Biochemist: The target is a beta-lactamase from Enterobacterales, possibly a single domain of it, with this sequence: MKVLIPATLAALALTLSGCSTYHRFVDYFSSSSSATPYAQQAELDQHIKGCESQHGEACLAAGTMYEMRGSNYYSQALRYYQLGTGLKQPAAYSALGHMFENGYAVPQDLTRARELYQQGADLGDATSYLYLSNLYRYGRGVDKNLPKARQYATLACKKGNIMACSARR

The starting design is a 74-residue minibinder: MTFSEIYEEARRRMEASESGTEEEDRAPLGEIERRLAAALEREAAAAGEEGREKVVENAMALHVFKRAFNSFFP

A model of the two together, with the target as the first chain:
Amino acid sequence: MKVLIPATLAALALTLSGCSTYHRFVDYFSSSSSATPYAQQAELDQHIKGCESQHGEACLAAGTMYEMRGSNYYSQALRYYQLGTGLKQPAAYSALGHMFENGYAVPQDLTRARELYQQGADLGDATSYLYLSNLYRYGRGVDKNLPKARQYATLACKKGNIMACSARR
Amino acid sequence: MTFSEIYEEARRRMEASESGTEEEDRAPLGEIERRLAAALEREAAAAGEEGREKVVENAMALHVFKRAFNSFFP
Repeated sequence: MKVLIPATLAALALTLSGCSTYHRFVDYFSSSSSATPYAQQAELDQHIKGCESQHGEACLAAGTMYEMRGSNYYSQALRYYQLGTGLKQPAAYSALGHMFENGYAVPQDLTRARELYQQGADLGDATSYLYLSNLYRYGRGVDKNLPKARQYATLACKKGNIMACSARR
Repeated sequence: MTFSEIYEEARRRMEASESGTEEEDRAPLGEIERRLAAALEREAAAAGEEGREKVVENAMALHVFKRAFNSFFP
């Protein structure tokens, strides 16, 4: 069964999705003998197999590799991040929450994003704390609350997130 | 410096910083991103089959860094 997505939707996604980052990654691996499209696919396939064997870190890696390929692969990224959260992989929560916060492959849902970030933070994920901090800093889906944003950023910084050490100002 | 060495230096520097505004950090954090990207390019060009896994791990780490940077400095 072939279900074709109109070419106009795909072209629009390319124009809106920050193509320079995608193209640099693709060009980077394509221009190296060690980064040929086949070799990159072999590494992705290894992570997919690890995810199927219920290794949550492999689910996170597969999702990240799909996200790096660009917006055409965000549905696959979403699926693997969801599998990672089902296996309690802490960083999968911040990755999945970021997709809900921005409406990548799903309708934007700031409440769901905050819930995912909270769950990741409870598991010790530093990036989840940073993204919670940003929600309160900008009032996204919550009332703006700078003291709370600084508390979350301080925790994220202590847990190793470089960006959060700036955010704790 | 390797990708890992740049990342760890940046982590230590930012963790120790106690003053300044977030906007003052935009330029230094942008410089860190550029250094990480340059190191990744060098290491990918030099990697044989044995080094590919580390190059891919570093590429994912850089992607996550850039995602956080863009979220924090919209």

How does it sit?

Structural biologist: Every structure and binding outcome we discuss is a computed prediction, not a measurement. The binder has three helices. Helices 1 and 2 and the loop between them meet target R137 and the stretch from I162 to R168. Helix 3 runs from target A39 and E43, past T64 and M68, to N134, Y138 and M163. We compare each candidate with the parent sequence, the best design up to that point.

Biochemist: Take R67->A with F72->I, both in helix 3. What do those residues touch?

Structural biologist: Binder R67 forms a salt bridge with target E67, packs against H98 and hydrogen-bonds to Y131. Binder F72 lies against target R137, M163, S166 and A167. The pair brings a large predicted loss. Alanine hardly reaches the target, isoleucine settles on target L130 and M163, and the binder shifts, losing contacts with target E43 and M65. Removing a long side chain at 67 may contribute, but the changes cannot be separated.

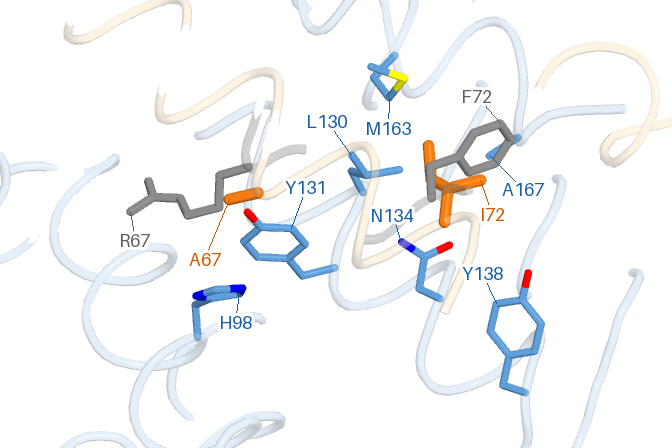
R67->A and F72->I near target H98, Y131, L130 and M163, with old side chains gray, new ones orange and target residues blue. Throughout, dashed lines are the polar contacts of just the one model drawn; the description keeps to bonds found in a majority of the models.

Biochemist: What about E53->K with F72->S?

Structural biologist: Binder E53, in helix 3, only grazes target E43, while F72 has the packing just described. This candidate is a better predicted binder and becomes the parent sequence. Lysine rests against target E43, and serine hydrogen-bonds to target N134 while keeping the backbone bond to Y138. A positive charge plausibly suits the acidic neighbor, and a small hydroxyl the amide, though either change could carry the gain.

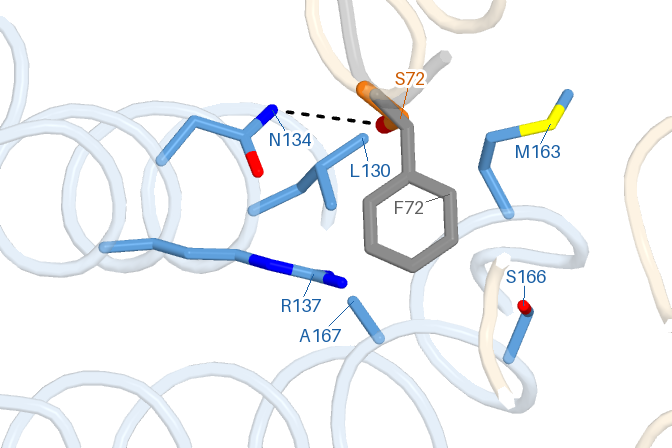
F72->S among target N134, R137, M163 and S166.

Biochemist: And R11->I, L40->E and R52->H, one in each helix?

Structural biologist: Binder R11 contacts target I162, L40 has no stable partner, and R52 contacts target A39. Predicted binding is reduced. Isoleucine keeps the I162 contact, glutamate hydrogen-bonds to target S34, and histidine to target E43. However, the binder moves and its S17 loses a hydrogen bond to target R169, so the new bonds may come at the expense of the fit elsewhere.

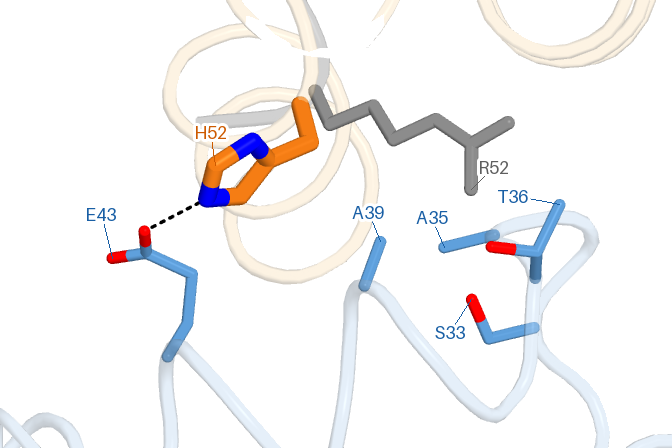
R52->H beside target A39 and E43.

Biochemist: How does Y7->F with M60->E fare?

Structural biologist: Binder Y7, in helix 1, leans on target I162. Binder M60, in helix 3, nestles among target A61, T64, M65 and M68. The changes are predicted to weaken binding. Phenylalanine stays on I162, while glutamate hydrogen-bonds to target H47 but gives up A61 and M68. A charge probably suits this largely nonpolar patch poorly, although binder M14 also slips off target I162.

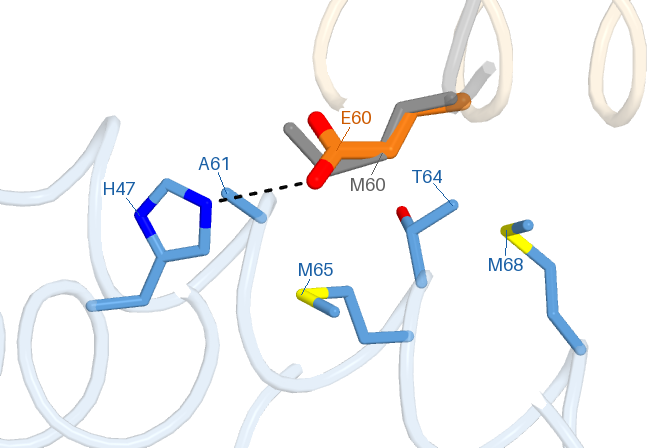
M60->E with target H47, A61, T64, M65 and M68.

Biochemist: Suppose we combine E15->Y and L40->M.

Structural biologist: Binder E15, in helix 1, touches target C165 and bonds through its backbone to R168, while L40 has no regular contact. The result is a predicted loss. Tyrosine keeps those contacts and adds target C157, and methionine reaches target F25. The pose shifts, but the contacts do not explain the loss.

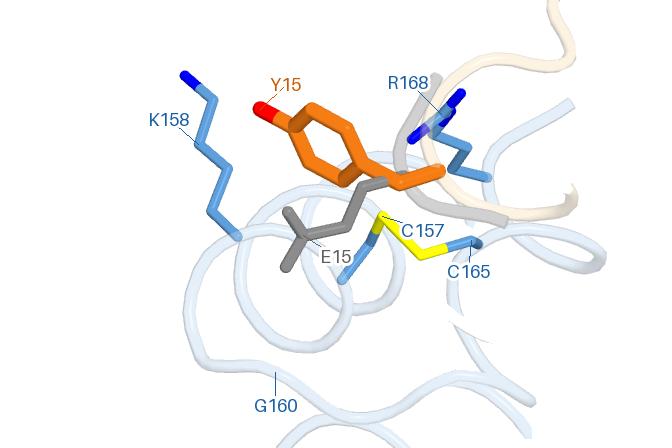
E15->Y near target C157, C165 and R168.

Biochemist: What happens with H63->M, F69->H and S71->N in helix 3?

Structural biologist: Binder H63 hydrogen-bonds to target E67 and touches M68, F69 covers target M163, and S71 meets target Y131 and bonds to N134. This is a far poorer predicted binder. Methionine packs but loses the bond to E67, histidine puts a more polar ring on M163, and asparagine adds a bond to target E101. The binder shifts, and its D25 loses a bond to target S166. Swapping polar and nonpolar character at 63 and 69 may mismatch both sites.

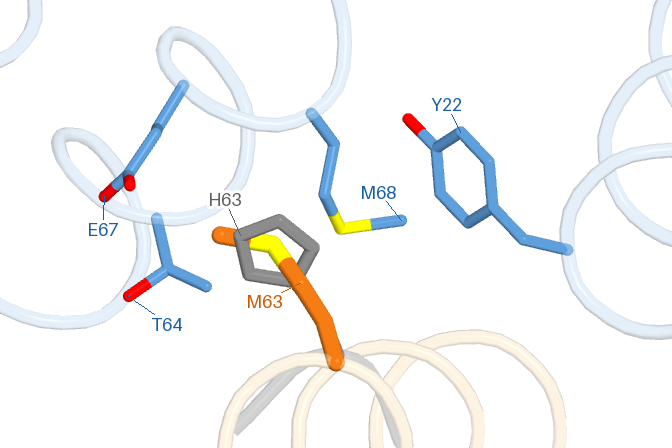
H63->M beside target T64, E67 and M68.

Biochemist: Consider L40->I, A44->V and A68->P.

Structural biologist: In helix 2, binder L40 lacks a consistent partner and A44 touches target Y28. In helix 3, binder A68 sits against target M163. Predicted binding is sharply reduced. No reliable bound arrangement emerges, so there are no new contacts to read. Proline could disrupt helix 3, and the two beta-branched residues are also poorer helix formers than those they replace.

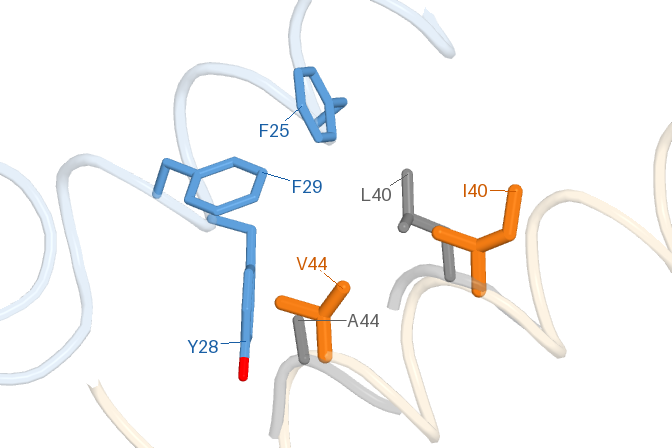
L40->I and A44->V, laid onto the parent's pose, near target F25, Y28 and F29.

Biochemist: How about S19->E, E22->M and F65->Y?

Structural biologist: Binder S19, in the first loop, bonds through its backbone to target R169. Binder E22, in helix 2, forms a salt bridge with target R137, and binder F65, in helix 3, lies on target I162 and M163. Together they give a predicted gain, and all three enter the parent sequence. Positions 19 and 65 keep their contacts, methionine packs against target R137 and A167, and binder M14 reaches target C165 as the pose adjusts. Nonpolar packing along the arginine may be worth more than an exposed salt bridge, but no change is isolated.

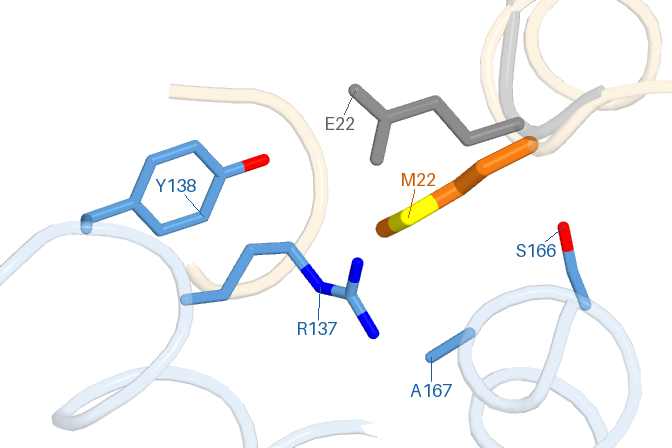
E22->M near target R137, Y138, S166 and A167.

Biochemist: What do E18->Q and E41->K do?

Structural biologist: Binder E18, in the loop, just brushes target R169, and E41, in helix 2, has no lasting target contact. Predicted binding is essentially unchanged, so the parent sequence stays. Neither replacement engages the target any further, which suggests that charge matters little at these peripheral positions.

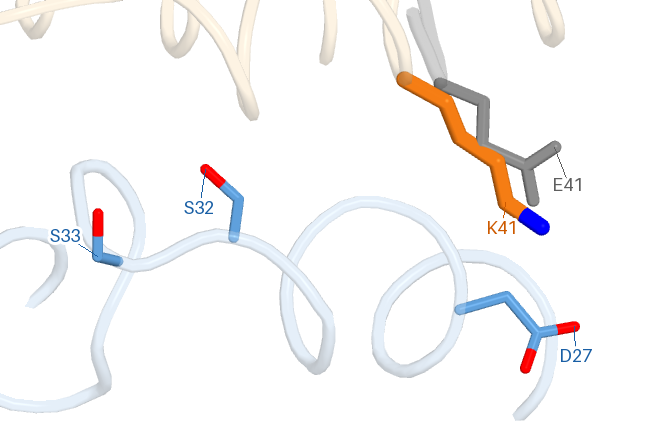
E41->K with target D27, S32 and S33.

Biochemist: And A59->N, M60->F and A68->V in helix 3?

Structural biologist: Binder A59 grazes target M68, M60 occupies its patch around target M65, and A68 touches target M163. The predicted loss is large, and the complex cannot be modelled with confidence. All three replacements are bulkier, so crowding along this helix is a possible cause.

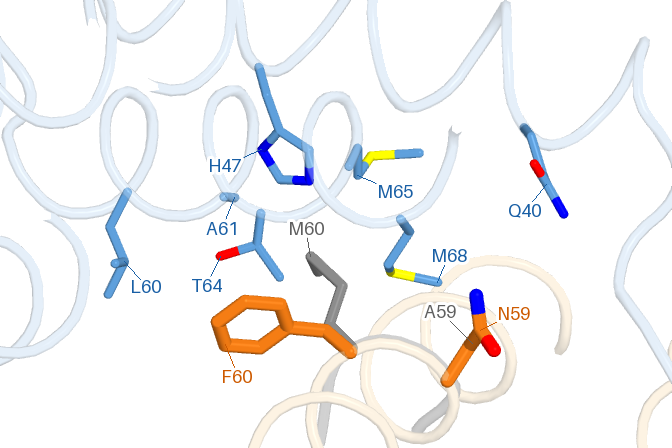
M60->F and A59->N, laid onto the parent's pose, near target A61, T64, M65 and M68.

Biochemist: Suppose E41->K comes with S17->N.

Structural biologist: Binder E41 makes no firm contact, while S17, in the loop, bonds to target R169 and, through its backbone, to R168. Predicted binding stays about level. Lysine skims target Y28. Asparagine retains only the backbone bond, but the backbone of binder G20 picks up target R169, perhaps compensating.

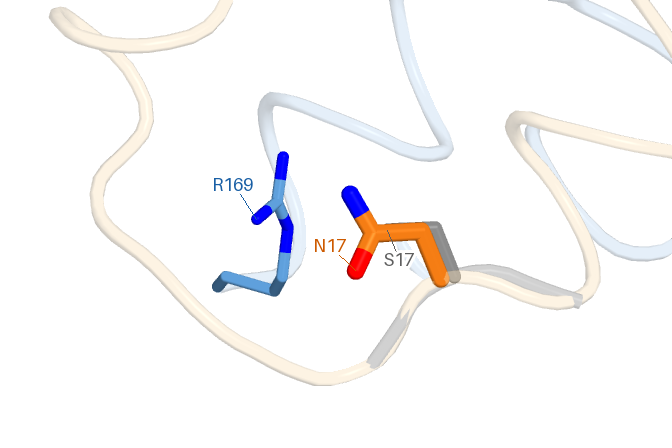
S17->N beside target R169.

Biochemist: What comes of H63->V with S72->E?

Structural biologist: Binder H63 bonds to target E67, and S72 to target N134 and Y138. This pair is predicted to weaken binding. Valine packs against target F25, F29, T64 and M68, while glutamate turns to target M163, S166 and A167. The bonds from these positions to E67 and N134 disappear, as does binder K53's contact with target E43. Those particular polar partners may matter more than added packing.

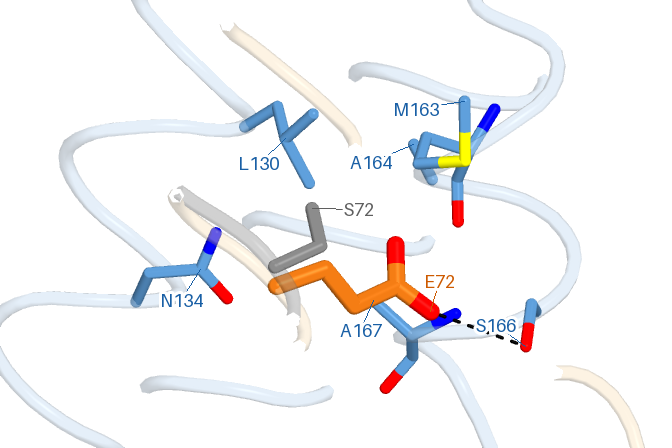
S72->E among target N134, M163, S166 and A167.

Biochemist: How do T21->S, M22->D and M60->L compare?

Structural biologist: Binder T21, in the loop, hardly meets target R169. Binder M22 rests on target R137 and A167, and M60 spans target A61, T64, M65 and M68. The candidate is a poorer predicted binder. Serine stays marginal, aspartate forms salt bridges with target R137 and R168, and leucine misses target M68. Methionine's flexible, nonpolar reach may be preferable at either 22 or 60.

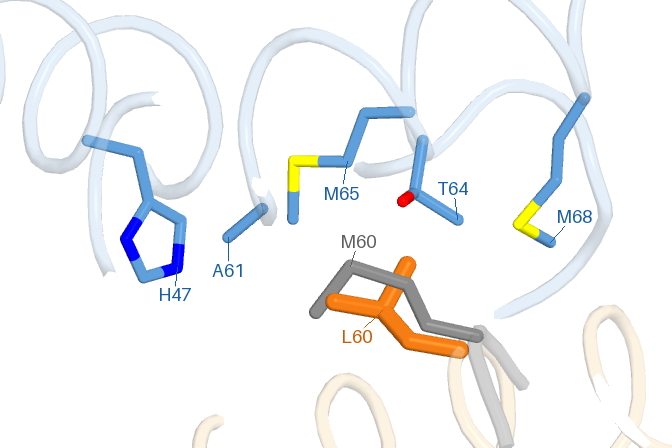
M60->L with target A61, T64, M65 and M68.

Biochemist: What about A44->D with R67->M?

Structural biologist: Binder A44 now lies at the edge of target S32 and S34. Binder R67 has its salt bridge to target E67 and packs against A95 and H98. There is no clear predicted gain or loss. Aspartate finds no steady partner, and methionine keeps only H98. The salt bridge therefore looks dispensable, and given the earlier alanine candidate, length may count for more than charge.

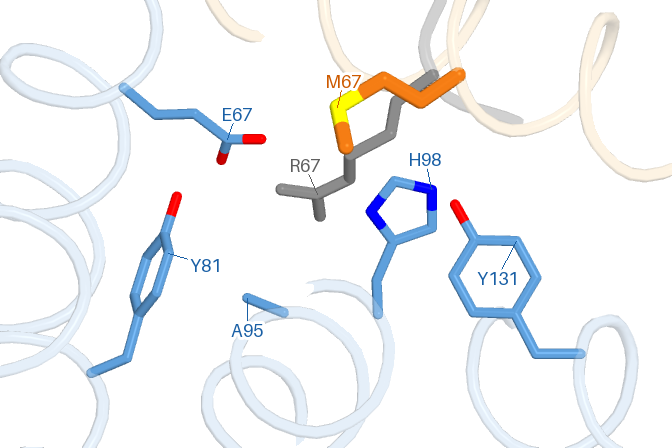
R67->M near target E67, A95, H98 and Y131.

Biochemist: Take E15->D, F73->Y and P74->A.

Structural biologist: Binder E15 bonds through its backbone to target R168. In the binder's tail, F73 brushes target Y138 and S166, and P74 rests on Y138. Predicted binding is about the same. Aspartate preserves the backbone bond, tyrosine bonds to S166, and alanine largely lets go of Y138. Binder S71 also loses its backbone bond to target N134, so small gains and losses may cancel.

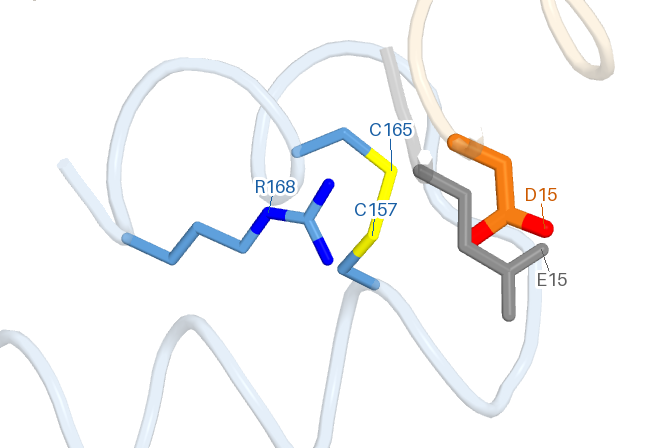
E15->D near target C157, C165 and R168.

Biochemist: And S17->E with V56->A?

Structural biologist: Binder S17 bonds to target R168 and R169, and V56, in helix 3, touches target E43 and M65. Predicted binding is effectively unchanged. Glutamate keeps only the backbone bond to R168, and alanine keeps only E43. The lost contacts appear to be secondary.

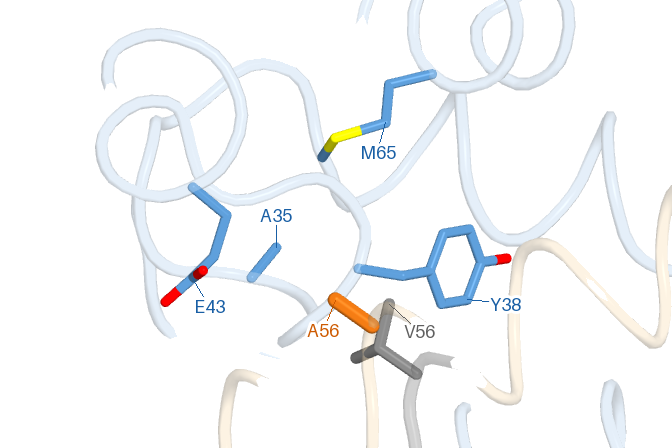
V56->A near target E43 and M65.

Biochemist: Which design comes out best overall?

Structural biologist: The one carrying S19->E, E22->M, E53->K, F65->Y and F72->S. It is a far better predicted binder than the start, with a confidently modelled interface. Its sequence is: MTFSEIYEEARRRMEASEEGTMEEDRAPLGEIERRLAAALEREAAAAGEEGRKKVVENAMALHVYKRAFNSSFP

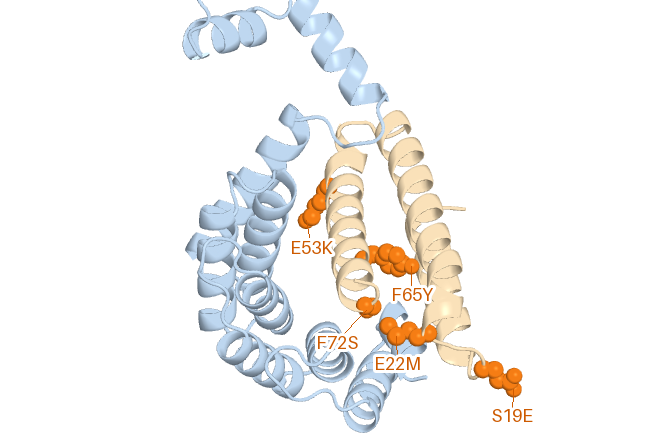
The final complex, with the target pale blue, the binder pale orange and side chains that differ from the start as orange spheres.

Biochemist: So what does this target want from a binder?

Structural biologist: The predictions favor nonpolar cover for target I162 and M163, supplied by binder Y7, M14, L29, Y65, A68 and F69. They favor methionine at binder 60 for the patch around target M65 and M68, and at binder 22 against target R137 and A167. The preferred polar partners are binder H63 for target E67, serines at 71 and 72 for target N134, D25 for target S166, and K53 beside target E43. Binder 67 seems to need a long side chain reaching target H98, while 15, 17 and 19 hold target R168 and R169 mainly through the backbone.

Because the changes come in groups, each preference is an inference. The predictions argue against charge, branching or a ring at binder 60, proline or extra bulk at 68, and giving up the histidine at 63. Extra salt bridges or hydrogen bonds do not reliably improve predicted binding, especially when existing contacts are lost along the way.